Editing a minibinder against a pentapeptide repeat-containing protein

The target is a pentapeptide repeat-containing protein from Gloeomargarita lithophora.

Target sequence: MAWWGRLLGLGLAVWLFCLAPAGAEDFNKRSLIGMNFAGQDLTDASFVKAVLRQTNFQGTDLRGVSFFGANLDQANLAGANLTGATLDTALMTHTNLTNAILTSAYAYLTNFSGADITGADFTDVGLRRDAQLLLCERARGVNPVTGVATRESLGCRS

Starting binder sequence: MEKRIGISKEQARKEFRELIKEYGELTNEDMRALKQEVLENYFGEDLEDILDEFLEVLSEALD

The two are predicted to dock like this:
Amino acid sequence: MAWWGRLLGLGLAVWLFCLAPAGAEDFNKRSLIGMNFAGQDLTDASFVKAVLRQTNFQGTDLRGVSFFGANLDQANLAGANLTGATLDTALMTHTNLTNAILTSAYAYLTNFSGADITGADFTDVGLRRDAQLLLCERARGVNPVTGVATRESLGCRS
Amino acid sequence: MEKRIGISKEQARKEFRELIKEYGELTNEDMRALKQEVLENYFGEDLEDILDEFLEVLSEALD
């Protein structure tokens, strides 16, 4: 994608007075601890390296959103739709992921320690093998939207 | 990028820095494209380690 479009787009004149050329919906590197985003349309947002501890994303549409390097410790993502989201290098310790949809998300180097993944759908998630094995130790339940069992979505043995 | 088989971690990190540098500013679309390019072009027993190196270099570039 050419950076020219961000500098030369026909709409640049209108928002140049108010919004430096920062890209769409930019929460990158922001501290948003404890914020409540439930029910918002966030598919145009970015949270790269954001501090999102204890943030509420319950039931939120987060398809394609980047959380690269974000701190989601203790965040609530129950029932969130993270299809195609980027979670690489994110800290997701003690995160509530119950019934979340992570289909086709990328989760390399993502720390899921203590996360509740009951009913989460991990179909086609980009995971290291060692991370997949650790998640399988706790995988249980069936996603109420996709109908996929968490163990099957992870490819767990037995 | 040419397909890489058996590349060392040190050489891979060098290539990743040059690749990221070519983008200047990194949009989410750019980062996704870079990650896909690495996934498609690096092969070998160390693929997961090479991907880890890429993600660490990318994280450093965004700090």

Every structure here is predicted, and every binding outcome is computed from those structures rather than measured.

1. The first candidate carries Asn28Leu in the binder's second helix, where Asn28 hydrogen-bonds to the target's Ser46. Provided this edit is present, the binder's hold is predicted to loosen. No reliable bound arrangement emerges. Leucine's side chain cannot form hydrogen bonds, so this spot probably needs a polar group. The starting binder remains the working design.

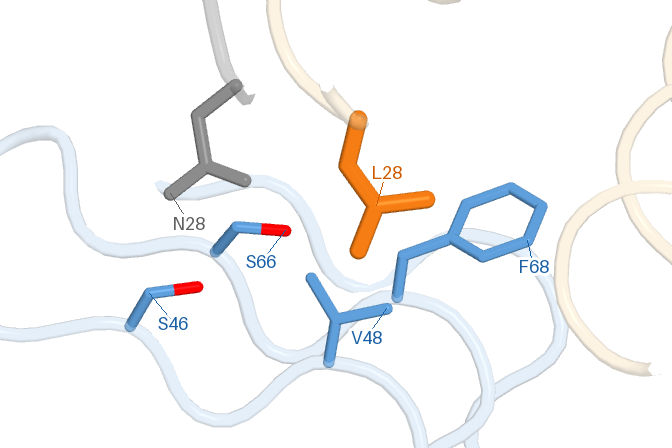
Asn28Leu, overlaid on the earlier pose near target Ser46, Val48, Ser66 and Phe68, with the old side chain gray, the new one orange and target residues blue. Throughout, dashed lines are the polar contacts of just the one model drawn; the description keeps to bonds found in a majority of the models.

2. Next come Glu25Asp, Leu51Tyr, Leu62Asp and Asp63Gly. Glu25 has no steady contact, while Leu51 rests on target Tyr108. Leu62 lies against target Lys49 and Phe68 and hydrogen-bonds through its backbone to Lys29, and Asp63 forms a salt bridge with Lys49. With these edits engineered in, the target is expected to find the binder a looser partner. The model cannot place it confidently, and the edits are dropped. Putting a charge against Phe68 and removing a salt bridge are plausible costs, though neither is tested alone.

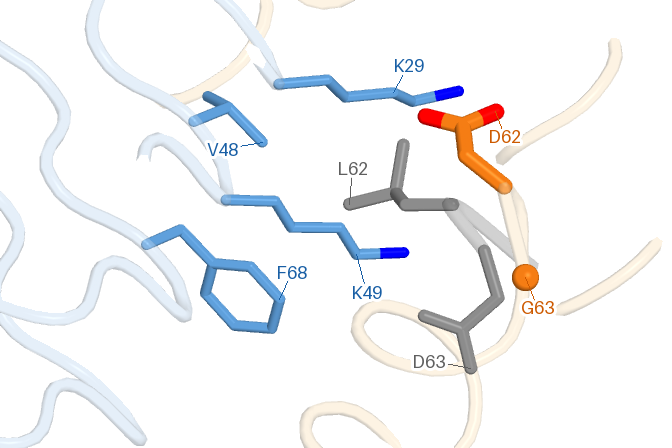
Leu62Asp and Asp63Gly beside target Lys29, Val48, Lys49 and Phe68.

3. This candidate pairs Met31Ile with Leu51Tyr. Met31 only grazes target Val48, and Leu51 rests on target Tyr108. Edited this way, the binder is predicted to bind about as strongly as before. Ile31 makes no lasting contact, and Tyr51 takes over the packing on Tyr108, which suggests there is room for a ring. The working design is unchanged.

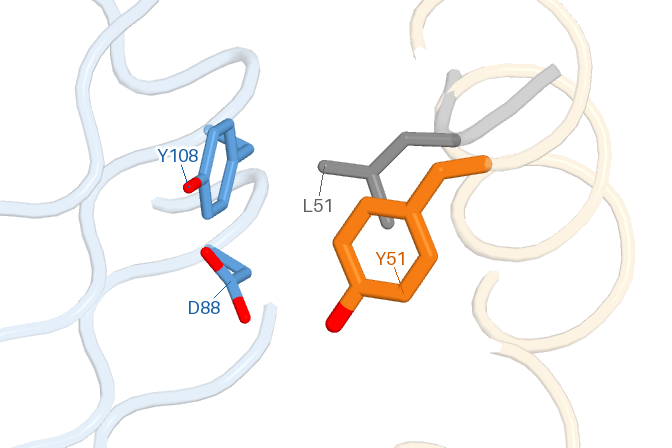
Leu51Tyr with target Asp88 and Tyr108.

4. Glu25Asp alters a loop residue with no steady contact, and Leu51Phe replaces the leucine on target Tyr108. Bearing these substitutions, the binder has essentially unchanged predicted strength. Phe51 also sits on Tyr108, and binder Lys35 gains a hydrogen bond to target Thr86. Position 51 seems to accept either aliphatic or aromatic packing. Neither edit is kept.

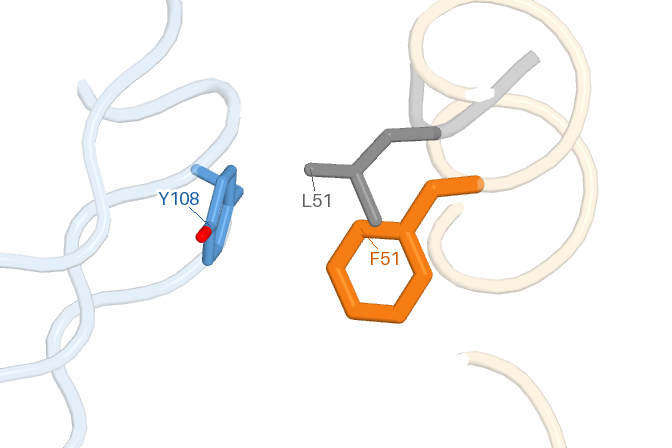
Leu51Phe next to target Tyr108.

5. Lys35Val and Phe43Gly both fall in the second helix. Lys35 forms a salt bridge with target Asp88, whereas Phe43 has no steady contact. Provided both edits are present, the modelled hold tightens, and this becomes the working design. Val35 lies against target Tyr106 and Tyr108. Binder Asn28 trades its hydrogen bond to Ser46 for bonds to Thr86 and the Gly64 backbone, and Arg32 reaches the Gly84 backbone. Binder Asp49 loses its salt bridge to target Arg128, and Asp52 stops packing there. A compact nonpolar group may suit the tyrosines better than lysine does, but Gly43 could also help the helix settle.

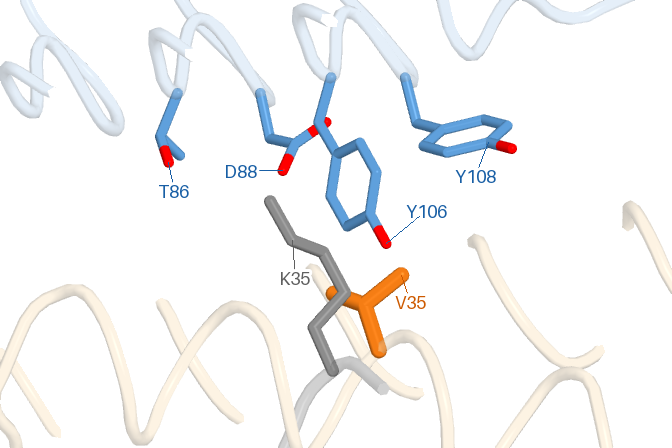
Lys35Val among target Thr86, Asp88, Tyr106 and Tyr108.

6. Met1Arg changes the binder's first residue, which has no steady contact with the target. With this edit engineered in, the target is predicted to find the binder a tighter partner, and the edit is carried forward. Arg1 makes no lasting contact either, although binder Asn28 adds a hydrogen bond to the target's Gly84 backbone. The contacts offer no direct explanation.

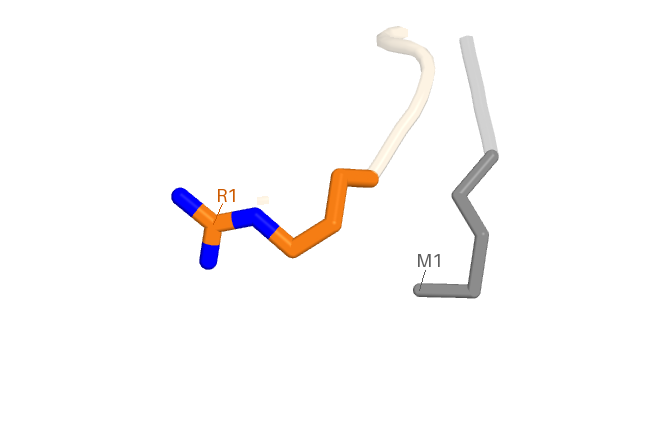
Met1Arg, with no target residue close enough to draw.

7. Gly44Asp changes a loop residue with no steady contact, and Leu51Tyr again replaces the leucine on target Tyr108. So edited, the binder is expected to bind far less strongly. It has no dependable pose, and the pair is set aside. Tyr51 is tolerated in candidate 3, so the trouble may lie in stiffening the loop, or in how the pair suits this particular sequence.

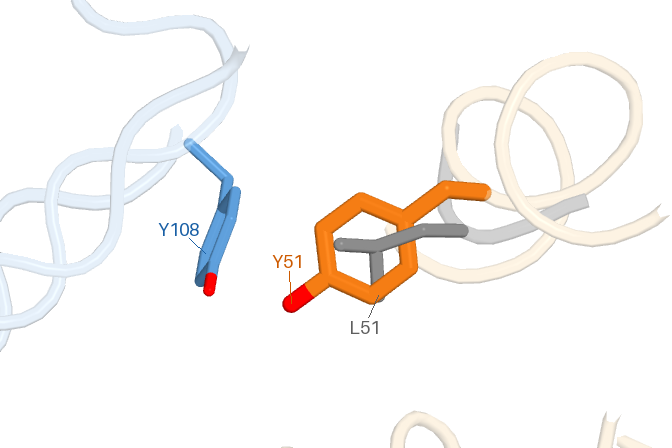
Leu51Tyr near target Tyr108, overlaid on the earlier pose.

8. This candidate combines Asn28Lys, Met31Phe, Arg32Tyr and Leu51Met. Asn28 touches target Ser66 and hydrogen-bonds to Thr86 and the backbones of Gly64 and Gly84. Arg32 bonds to the backbones of target Gly84, Ala85 and Ser104 and lies against Gly84 and Tyr106. Met31 rests on target Phe68, and Leu51 on Tyr108. Bearing these substitutions, the binder is predicted to bind much more weakly. No convincing complex forms, and the working design stands. Tyrosine cannot reproduce arginine's spread of hydrogen-bond donors, and lysine lacks asparagine's short amide, so lost backbone bonding is a likely contributor.

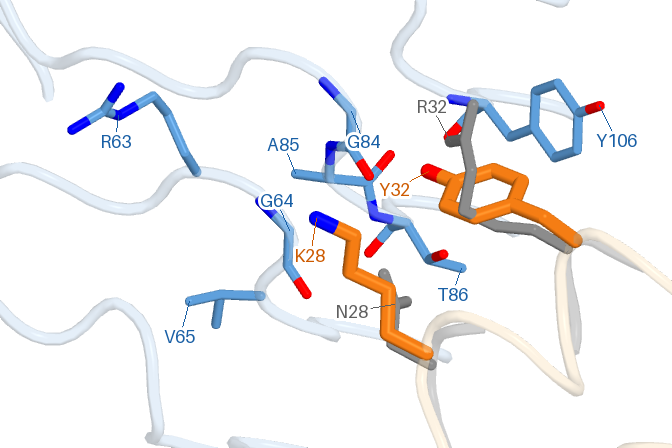
Arg32Tyr and Asn28Lys, overlaid on the earlier pose near target Gly64, Gly84, Ala85, Thr86 and Tyr106.

9. Here the edits are Ile5Thr, at a loop position with no steady contact, and Gln36Arg, where the glutamine hydrogen-bonds to target Tyr106. Provided both are present, the computed hold stays about the same. Thr5 makes no lasting contact and Arg36 merely brushes Tyr106, so the glutamine's bond appears dispensable. The edits are not adopted.

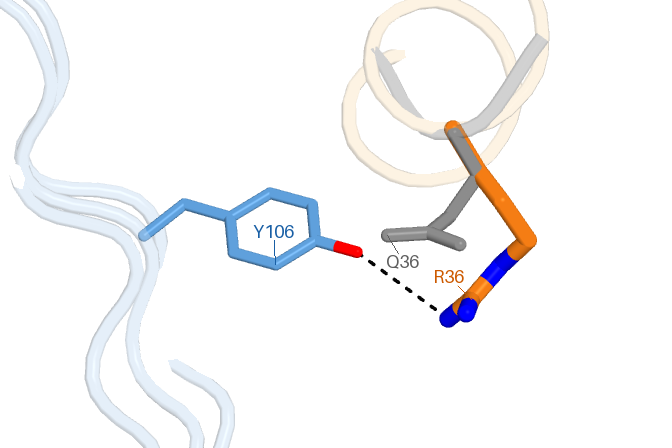
Gln36Arg beside target Tyr106.

10. Arg32Ala, Asp49Ser, Asp52Glu and Leu58Phe come together. Arg32 bonds to the target backbone at Gly84, Ala85 and Ser104, and Asp49 grazes target Arg128. Asp52 forms a salt bridge with Arg128 and touches Leu109, while Leu58 rests on target Phe68. With these edits engineered in, the target is expected to find the binder a far looser partner. The pose becomes uncertain, and the edits are discarded. Alanine cannot make any of arginine's side-chain hydrogen bonds, which makes it a suspect, though the longer Glu52 or bulkier Phe58 could also interfere.

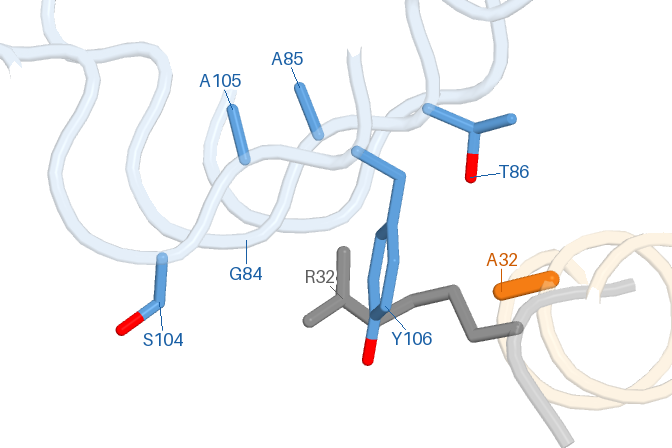
Arg32Ala near target Gly84, Ala85, Ser104 and Tyr106.

11. This candidate carries Glu25Pro, Asp30Ser, Gln36Arg and Leu51Tyr. Glu25 and Asp30 have no steady contacts, Gln36 hydrogen-bonds to target Tyr106, and Leu51 rests on Tyr108. Edited this way, the binder is predicted to bind more strongly, and it becomes the working design. Tyr51 lies on Tyr108, Arg36 skims Tyr106, and Pro25 and Ser30 make no lasting contact. Binder Asn28 shifts its backbone partners from target Gly64 and Gly84 to Ala45 and Ser66, and now packs against Val65 instead of Ser66. Pro25 and Ser30 may reposition the start of the second helix, but no edit can be credited alone.

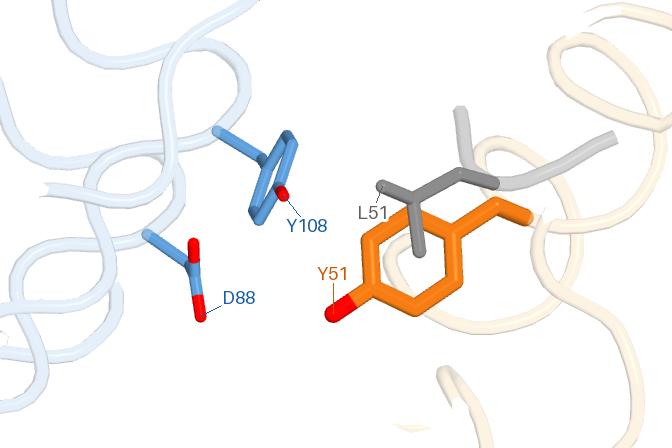
Leu51Tyr alongside target Asp88 and Tyr108.

12. Ile5Thr and Gly44Asp both alter loop residues without steady target contacts. Bearing these substitutions, the binder gains predicted strength, and both are carried forward. Neither new residue engages the target, but binder Arg36 now settles against target Tyr106, so the effect is presumably indirect. Asp44 and Tyr51, the pair from candidate 7, now coexist. Their effect seems to depend on the surrounding sequence, and the contacts do not show why.

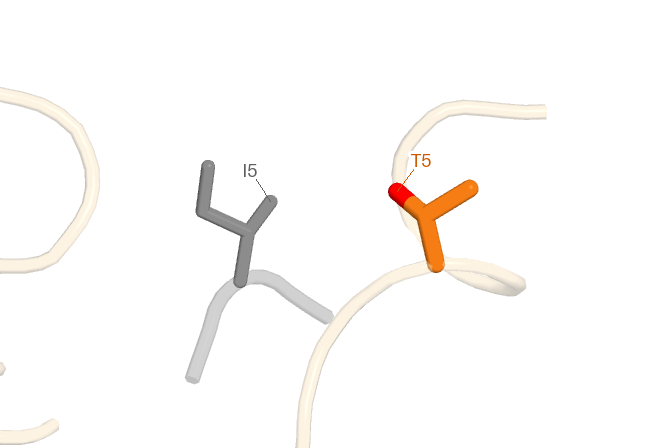
Ile5Thr, with the old binder overlaid on the new pose and no target residue close enough to draw.

13. Ser59His changes a third-helix residue that sits against target Phe68 and hydrogen-bonds to Lys49 through both side chain and backbone. Provided this edit is present, the predicted hold loosens sharply. The model finds no trustworthy placement, and Ser59 stays. Serine probably fits a narrow space where a histidine ring would crowd Phe68 or disturb the bonds to Lys49.

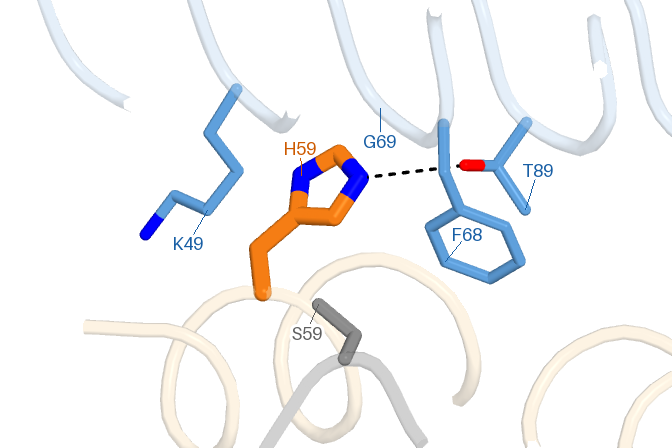
Ser59His among target Lys49, Phe68, Gly69 and Thr89.

14. Leu39Phe replaces a second-helix leucine that lies against target Tyr106 and Tyr108. With this edit engineered in, the target is predicted to find the binder a looser partner. Phe39 keeps both tyrosines and also reaches target Gly126, while binder Gly43 and Glu48 pick up contacts with Tyr108. Binder Arg32, however, loses its packing on Tyr106. The larger ring may nudge the helix out of its preferred seat, so added contact need not mean a better fit. Leu39 is retained.

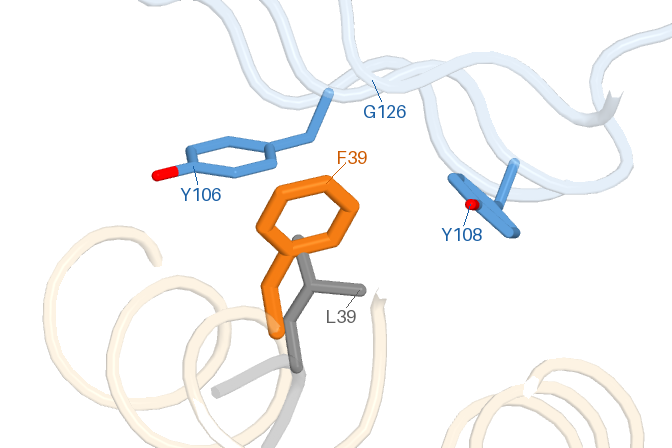
Leu39Phe with target Tyr106, Tyr108 and Gly126.

15. This candidate combines Arg32Tyr, Tyr51Phe, Leu55Met and Leu58Ile. Arg32 bonds to the backbones of target Gly84 and Ser104, and Tyr51 rests on Tyr108. Leu55 nestles among target Asp88, Thr89, Tyr108 and Leu109, and Leu58 lies on Phe68. So edited, the binder is expected to bind far less strongly. It cannot be placed reliably, and the working design stands. Phe51 is tolerated in candidate 4, so losing Arg32 or reshaping the leucines is the likelier cause.

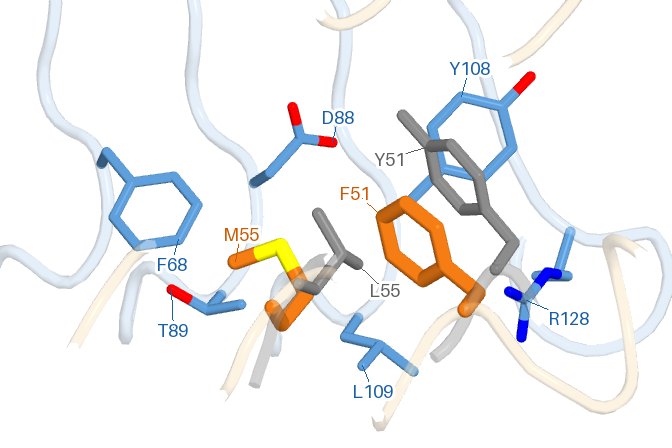
Leu55Met and Tyr51Phe, overlaid on the earlier pose near target Asp88, Thr89, Tyr108 and Leu109.

16. Met31Ile replaces a methionine that now rests on target Thr86, and Glu40Asp shortens a residue with no steady contact. Bearing these substitutions, the binder is predicted to bind much more weakly. No credible pose emerges, and neither edit is kept. Ile31 is tolerated in candidate 3, where Met31 is only at the fringe of the interface, so methionine's flexible reach may matter more now. Aspartate also favors helices less than glutamate does, and the effects cannot be separated.

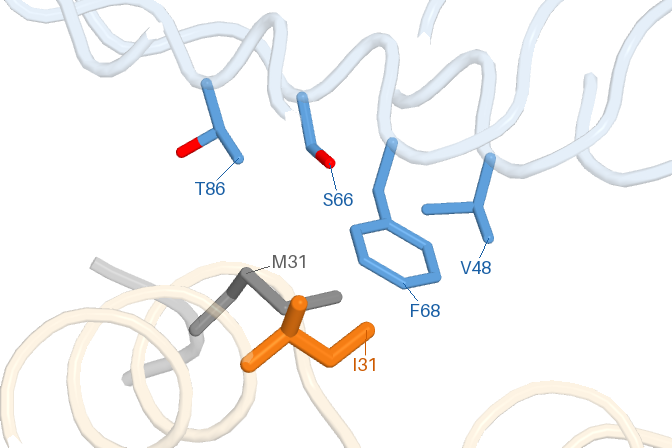
Met31Ile near target Val48, Ser66, Phe68 and Thr86.

The best design overall is candidate 12, which has a confidently modelled interface and is predicted to bind far better than the starting binder. It carries Met1Arg, Ile5Thr, Glu25Pro, Asp30Ser, Lys35Val, Gln36Arg, Phe43Gly, Gly44Asp and Leu51Tyr.

Final binder sequence: REKRTGISKEQARKEFRELIKEYGPLTNESMRALVREVLENYGDEDLEDIYDEFLEVLSEALD

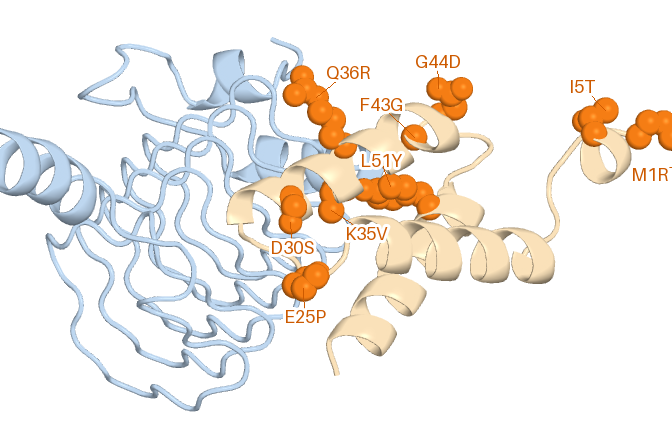
The whole final complex, with the target pale blue, the binder pale orange and side chains that differ from the start shown as orange spheres.

The predictions favor a binder that lays its second and third helices across the target's loops, pairing hydrogen bonds to exposed backbone with snug packing on aromatic rings. In the second helix, they favor Asn28's short amide for the backbone of target Ala45 and Ser66, and Arg32's donors for the backbone of Gly84 and Ser104. Met31 covers target Thr86. Target Tyr106 is met by the modest nonpolar side chains of Val35 and Leu39, with Arg36 alongside.

In the third helix, the favored design sets leucines at 55, 58 and 62 against the target surface running from Tyr108 and Leu109 to Phe68. Position 51 accepts leucine, phenylalanine or tyrosine against Tyr108, while position 59 calls for a small polar side chain. Acidic residues secure the ends: binder Glu48 and Asp52 pair with target Arg128, and the terminal Asp63 with Lys49.

The clearest things to avoid, by these predictions, are a nonpolar residue at 28 and bulky rings at 39 or 59. Replacing Arg32 or disturbing Leu62 and Asp63 also looks costly, although those edits appear only in combinations. Positions away from the interface can shift the predicted outcome too, so each edit is best judged in the sequence that will carry it.